Designing a Minibinder for a Chloroflexota PadR Protein

The target is the transcription regulator PadR N-terminal domain-containing protein from a Chloroflexota bacterium.

Target sequence: MPRRRPAPATPPPDETTPPPPSTDAAADSSPQTAWSPRDILIPYVLLAVSLQRAHGYLIEEYLRSVGFLSLEMSTLYRTLRQLEKDGLLHSNWEPGPTGPARRVYSLTEVGRGWLDQWANTLDVYRRMLDQFFGLYGKRKEP

Starting binder sequence: SRELERFEREGNRQADRLRRSGRVSASQHQYLKSAVSLARRSPSQPIFEEVKRQYESPVRKALAQ

Backbone model:
Amino acid sequence: MPRRRPAPATPPPDETTPPPPSTDAAADSSPQTAWSPRDILIPYVLLAVSLQRAHGYLIEEYLRSVGFLSLEMSTLYRTLRQLEKDGLLHSNWEPGPTGPARRVYSLTEVGRGWLDQWANTLDVYRRMLDQFFGLYGKRKEP
Amino acid sequence: SRELERFEREGNRQADRLRRSGRVSASQHQYLKSAVSLARRSPSQPIFEEVKRQYESPVRKALAQ
Repeated sequence: MPRRRPAPATPPPDETTPPPPSTDAAADSSPQTAWSPRDILIPYVLLAVSLQRAHGYLIEEYLRSVGFLSLEMSTLYRTLRQLEKDGLLHSNWEPGPTGPARRVYSLTEVGRGWLDQWANTLDVYRRMLDQFFGLYGKRKEP
Repeated sequence: SRELERFEREGNRQADRLRRSGRVSASQHQYLKSAVSLARRSPSQPIFEEVKRQYESPVRKALAQ
């Protein structure tokens, strides 16, 4: 019986696990707005990656901390894959301290330009809300 | 209201044409669709005009390619 090598090192886990089949064709006939969490997922993913180079787990933690509480990991990994395919992100395997490497995402120059475009657009509404609450606060002053 | 509805229709059609012609990626297409939706829900003419300008900037760049 041939002796096999001791179990080889497991390949690094792939944080871009293929997503399950999409069932969104009929759901996409409903109105899509920038106000649902899924409509602003892309700018938040770009922002998270811009703050530091991050593997998917760190990106997921950030998104949950800012309010994406029901985000499925398959949706996040599908988004990361699409953004990389579109040239907004790139990724590399980087070694862990003593274990398998992890996929780390970085923002490209093109990705930074689109993050800025999203930020400019969202800022229009932020300024409108600031004006509203500024006036609202004055009505409350003695 | 008629201006908002017209922009929504025309803006979405333009975004879809740019996507079909390969001038914008899937992510860029989603930005354009989201900007149109945001403009449609603008509470005032000045806000509508600002969001419309944000939409138009990348459209001009895509058409110039």

All structures and binding effects described here, however plausible, are computed predictions and have not been measured.

The first trial replaces I with D at position 47, in the binder's third helix, where the isoleucine rests against the target's V124 and M128. Per the model, this replacement probably impairs recognition of the target severely. No reliable bound structure emerges, and the starting design is kept. Setting a charge beside two nonpolar side chains may be costly in this setting, although the cost could depend on the rest of the binder.

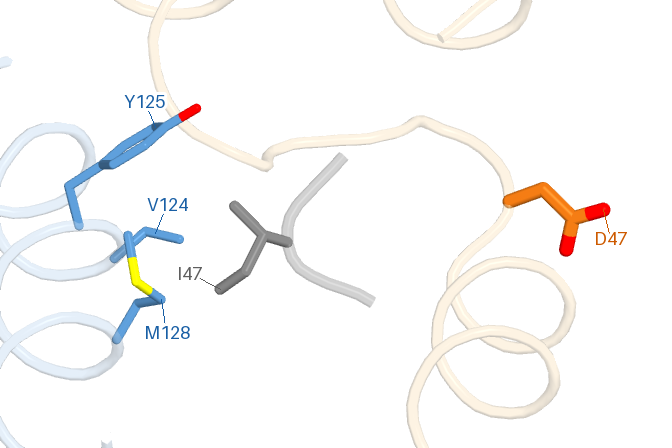
I to D at position 47, overlaid on the earlier pose near target V124, Y125 and M128, with the old side chain gray, the new one orange and target residues blue. Dashes in these pictures mark polar contacts in a single prediction; some don't hold up in repeat predictions, and the text doesn't count them.

The second trial replaces Y with F at position 31 and Q with E at position 54. From the binder's second helix, Y31 lies against target W114, Q117 and W118 and hydrogen bonds to Q117 and T121. From the third, Q54 bonds to target Q117 and touches N120. The variant is predicted to show weaker binding than the starting design, and its placement is uncertain. Both replacements remove hydrogen bond donors near target Q117, so either could be responsible.

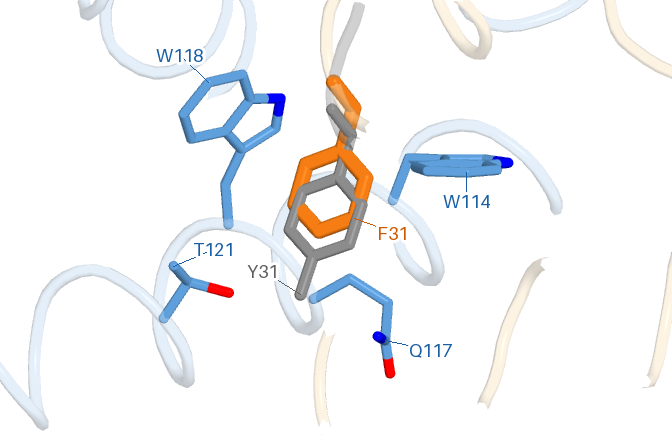
Y to F at position 31, with target W114, Q117, W118 and T121.

The third trial replaces S with Y at position 27 and P with Y at position 43. The serine, early in the second helix, hydrogen bonds to target D86, while the proline, in a loop, touches target M128. The predicted effect on binding is strongly negative, and the pair is dropped. With no dependable structure to inspect, crowding by one or both large rings is only a guess.

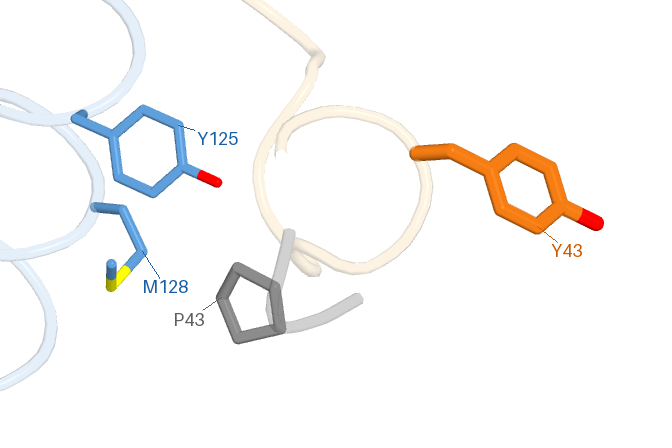
P to Y at position 43, overlaid on the earlier pose near target Y125 and M128.

The fourth trial replaces Y with D at position 31 and Q with F at position 54, the two binder residues that hydrogen bond to target Q117. As modelled, the pair is a large loss for binding, and the variant finds no convincing position on the target. Aspartate lacks the broad ring that covers the target's two tryptophans, and phenylalanine has no polar side-chain group, but their effects cannot be separated.

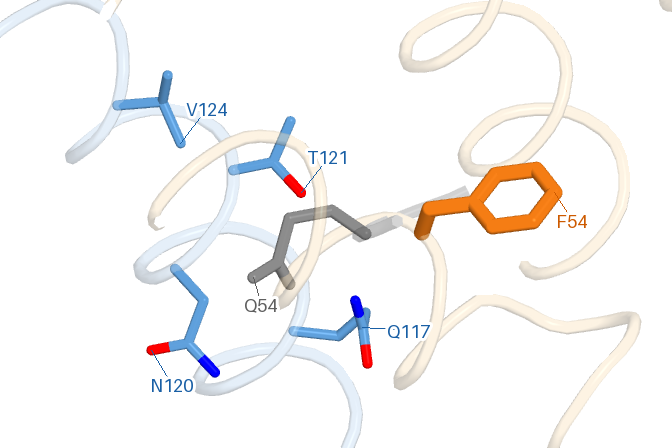
Q to F at position 54, overlaid on the earlier pose near target Q117, N120, T121 and V124.

The fifth trial replaces L with N at position 38. This second-helix leucine sits against target W35 and Y125, and a backbone hydrogen bond also links it to Y125. The model suggests that the replacement greatly impairs recognition, and it cannot place the variant reliably. Asparagine is close to leucine in size but polar, so the likely cause is the loss of a hydrophobic surface between the target's aromatic rings.

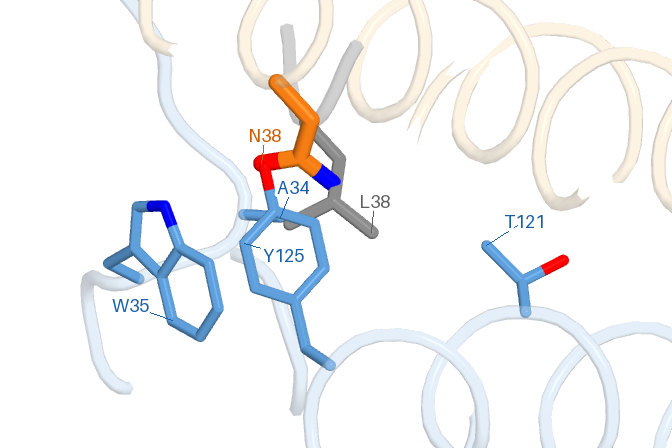
L to N at position 38, overlaid on the earlier pose near target A34, W35, T121 and Y125.

The sixth trial replaces S with F at position 42, a binder loop residue that hydrogen bonds to target Y125. The variant is expected to bind far more weakly than the starting design, which remains the best design so far. The bound arrangement is unresolved, but phenylalanine lacks the serine hydroxyl and may be too bulky for this turn.

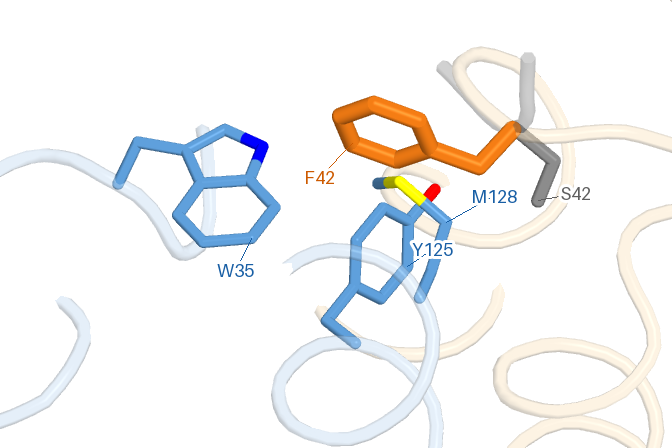
S to F at position 42, overlaid on the earlier pose near target W35, Y125 and M128.

The seventh trial replaces R with M at position 41, at the end of the second helix, where the arginine leans on target T33. The computed effect on binding is strongly positive, and the variant becomes the best design so far. The methionine only grazes target W35, Y125 and M128. Nearby, however, binder S34 gains a backbone hydrogen bond with target W35, and binder L38 reaches target M128. An uncharged, flexible side chain probably suits this hydrophobic patch and lets the helix settle closer.

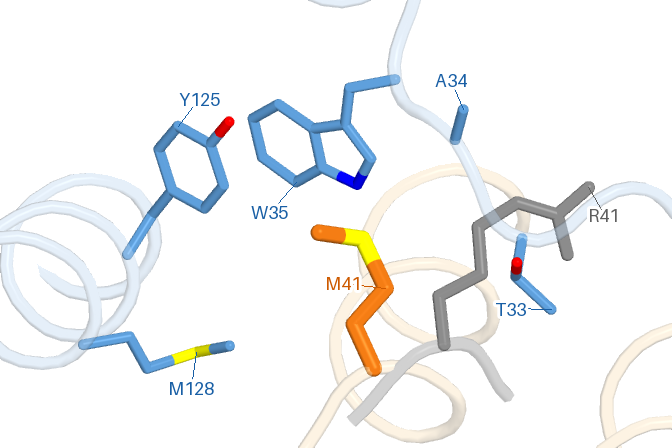
R to M at position 41, with target T33, A34, W35, Y125 and M128.

The eighth trial replaces Q with L at position 54. In the design carrying M41, this glutamine touches target N120 and hydrogen bonds to T121 and, through the backbone, to Q117. By prediction, the replacement is a large loss for binding, and it is set aside. No trustworthy complex is obtained. Leucine cannot supply the amide's hydrogen bonds, on which this particular version of the binder may depend.

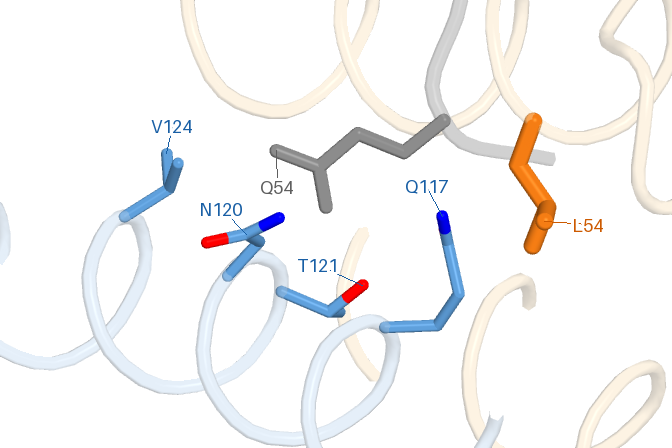
Q to L at position 54, with target Q117, N120, T121 and V124.

The ninth trial replaces S with R at position 25 and P with A at position 46. The serine, in the loop before the second helix, touches target D86, while the proline, in the third helix, has no lasting target contact. Per the model, the pair probably enhances recognition, and both join M41 in the best design so far. R25 forms a salt bridge with target D86 and a hydrogen bond to the backbone of K85, while A46 stays clear of the target. Binder Q54 trades its bonds to target T121 for another to Q117, which binder P58 now touches as well. The salt bridge is a tempting explanation, but alanine may instead help by favoring the helix, and neither can be given the credit.

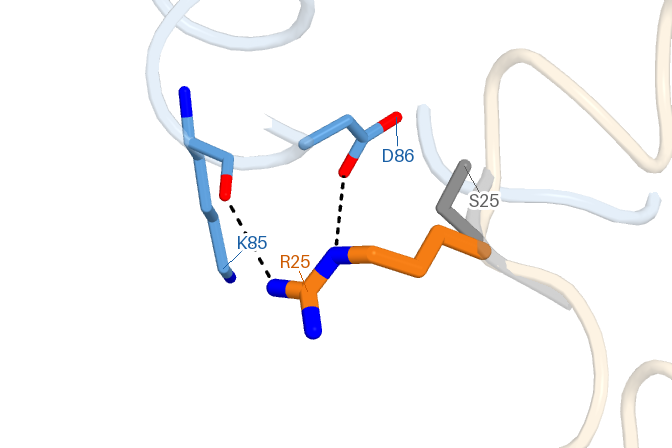
S to R at position 25, with target K85 and D86.

The tenth trial replaces S with D at position 34 and M with N at position 41. Both lie in the second helix, the serine against target W118 and the methionine now against Y125. The variant is predicted to bind much more weakly than the best design so far, and it is discarded. D34 still touches W118, but N41 leaves Y125 and only brushes target Q32. Binder Q30 also loses a hydrogen bond to the backbone of target R38. A charge beside tryptophan, the loss of methionine's nonpolar contact, or both could account for the result.

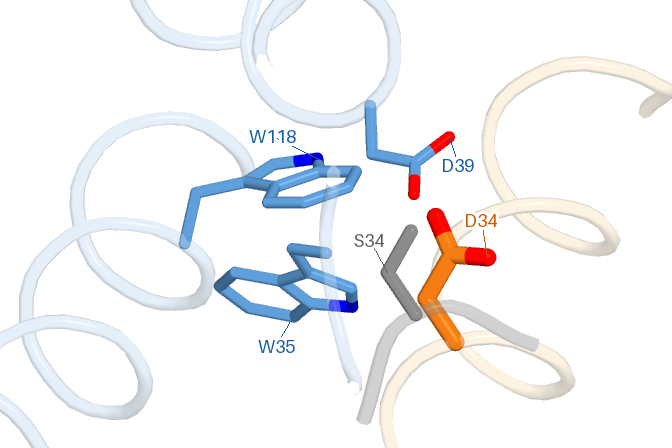
S to D at position 34, with target W35, D39 and W118.

The eleventh trial replaces H with G at position 29 and L with V at position 38, both in the second helix. The histidine makes no persistent target contact, whereas the leucine lies against target W35 and Y125. The predicted effect on binding is sharply negative, with no credible bound structure. Valine may be too short to reach the rings, and both glycine and valine tend to weaken helices, so the cause is ambiguous.

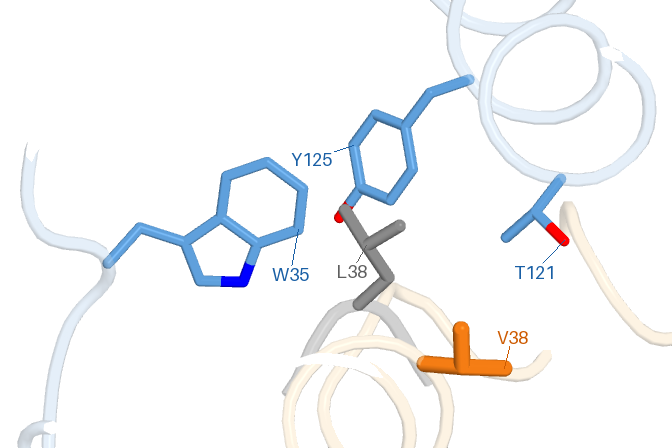
L to V at position 38, overlaid on the earlier pose near target W35, T121 and Y125.

The twelfth trial replaces I with D at position 47 and Q with L at position 54. Here the isoleucine touches target V124, and the glutamine bonds to target Q117 and rests on N120 and T121. As computed, the pair is a gain for binding, and both replacements enter the best design so far, alongside R25, M41 and A46. D47 touches target V124 and M128. L54 keeps the backbone hydrogen bond with Q117 and the contacts with N120 and T121, while binder Q30 loses its bond to the backbone of target R38. These contacts do not explain the improvement. Each replacement fared badly alone in an earlier design, so their value appears to depend on each other or on the replacements adopted since.

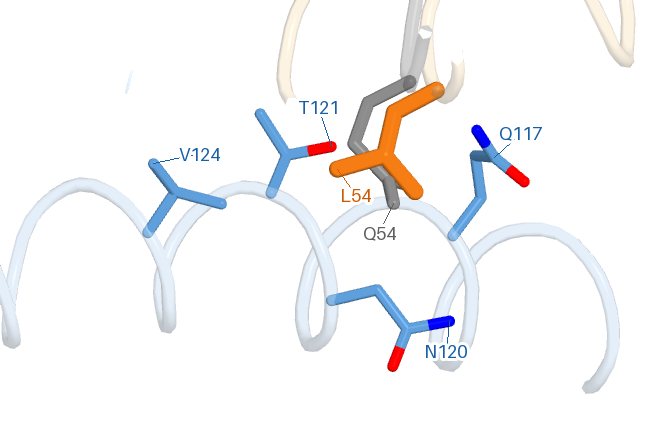
Q to L at position 54, with target Q117, N120, T121 and V124.

The thirteenth trial replaces E with Q at position 8 and Y with V at position 31. The glutamate, in the first helix, has no stable target contact. The tyrosine covers target W114, Q117, W118 and T121, bonding to Q117 and T121. The model indicates that the pair severely impairs recognition, and it leaves the binding geometry in doubt. Valine, with neither ring nor hydroxyl, is the likelier cause, although it is not tested alone.

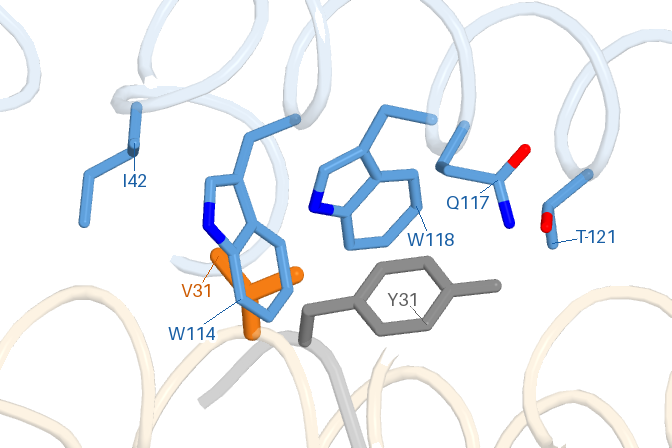
Y to V at position 31, with target I42, W114, Q117, W118 and T121.

The fourteenth trial replaces Q with N at position 28 and S with Q at position 37, both in the second helix. The glutamine rests on target W114, and the serine skims target Q32, T33 and W35. The variant is expected to bind far more weakly than the best design so far, and it cannot be positioned with certainty. The shorter residue at 28 may fall short of W114, or the longer one at 37 may crowd the target's loop.

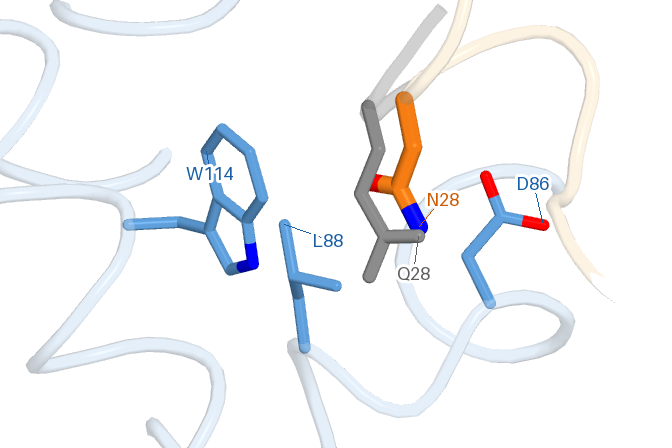
Q to N at position 28, overlaid on the earlier pose near target D86, L88 and W114.

The fifteenth trial replaces Y with F at position 31 alone, removing the hydroxyl that bonds to target Q117 and T121. The modelled effect on binding is strongly negative, so the tyrosine stays. F31 still lies against target W114, Q117 and W118, but both hydrogen bonds and the contact with T121 disappear. Binder L54 also loses its backbone bond with Q117, and a new contact between binder L38 and target V124 does not compensate. Since the variant differs by a single oxygen atom, the hydroxyl appears to matter in its own right, probably by fixing the ring against the target helix.

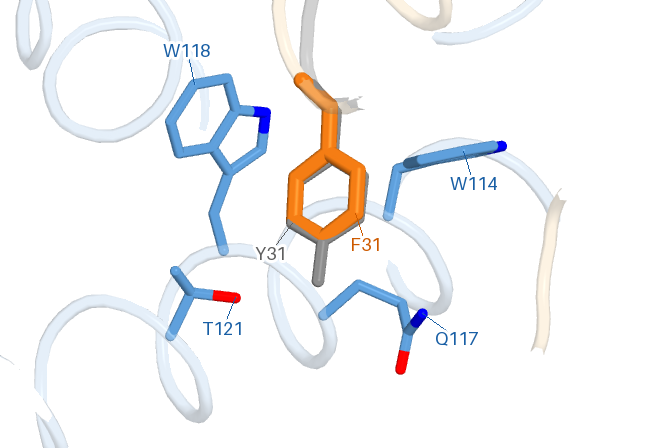
Y to F at position 31, with target W114, Q117, W118 and T121.

The sixteenth trial replaces Q with L at position 28 and L with W at position 38. The glutamine touches target W114, and the leucine now nestles among target W35, T121, Y125 and M128. In the prediction, the pair is a large loss for binding, and no well-defined complex results. Tryptophan may overfill the space that leucine occupies, though the replacement at 28 could also contribute.

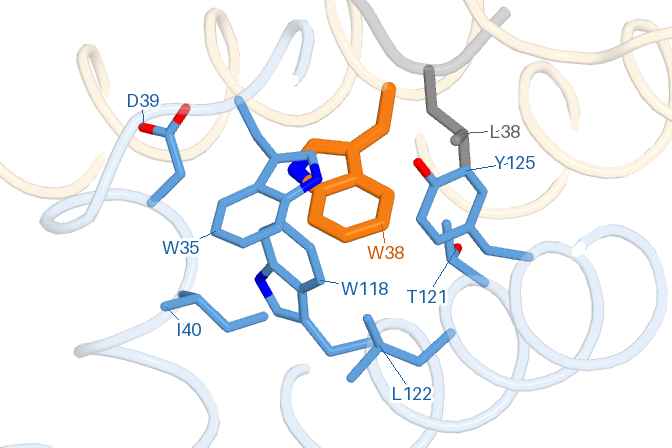
L to W at position 38, with target W35, D39, I40, W118, T121, L122 and Y125.

The seventeenth trial replaces E with D at position 8 and R with E at position 25. The glutamate makes no regular target contact, while the arginine pairs with target D86 and bonds to the backbone of K85. Per the model, the pair probably leaves recognition intact, and with no clear gain it is not adopted. D8 remains away from the target. E25 still touches D86, now bringing like charges together, and binder Q30 regains its bond to the backbone of target R38. Tolerance of this charge reversal suggests that the salt bridge contributes little, perhaps because it is exposed to water, or that the regained bond offsets its loss.

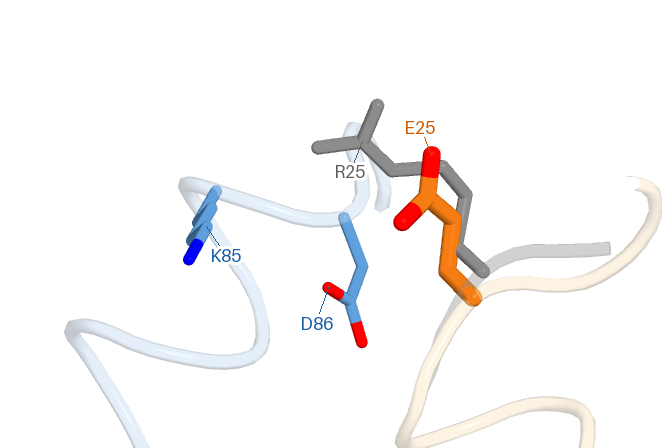
R to E at position 25, with target K85 and D86.

The best design overall comes from the twelfth trial. It carries S to R at position 25, R to M at position 41, P to A at position 46, I to D at position 47 and Q to L at position 54. It is predicted to bind far better than the starting design, and its interface is modelled with confidence.

Final binder sequence: SRELERFEREGNRQADRLRRSGRVRASQHQYLKSAVSLARMSPSQADFEEVKRLYESPVRKALAQ

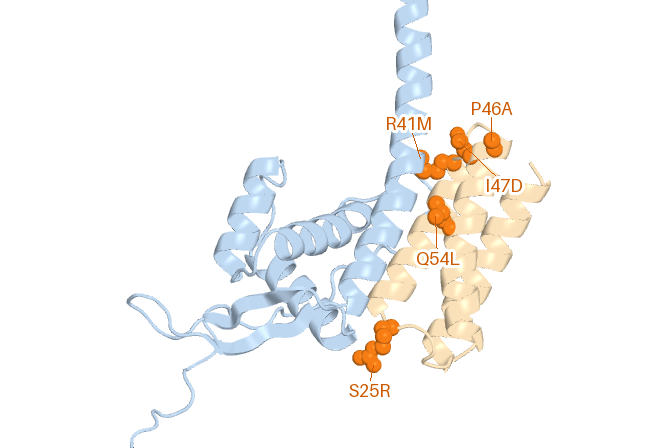
The whole final complex, with the target pale blue, the binder pale orange and the side chains that differ from the start as orange spheres.

Against this target, the predictions favor an interface built on the binder's second helix. Position 31 calls for tyrosine, with its ring against target W114 and W118 and its hydroxyl bonded to Q117 and T121. Position 38 suits leucine, a medium-sized hydrophobic residue that fits among target W35, Y125 and M128, and position 41 does better with methionine than with arginine beside the same patch. Small serines at binder positions 27, 34 and 42 and glutamine at 28 are worth keeping, though only 42 is tested alone.

The third helix adds a second line of contacts, with binder D47, E50 and V51 on target V124, E50 paired with target R127, and L54 and P58 beside target Q117. The predictions support D47 and L54 only as a pair in the later design, while position 25 accepts either charge. They argue against removing the hydroxyl at 31, putting a polar residue at 38 or a bulky ring at 42, and probably against making 38 smaller or larger. They also caution against assuming that a replacement will behave the same way once the rest of the binder has changed.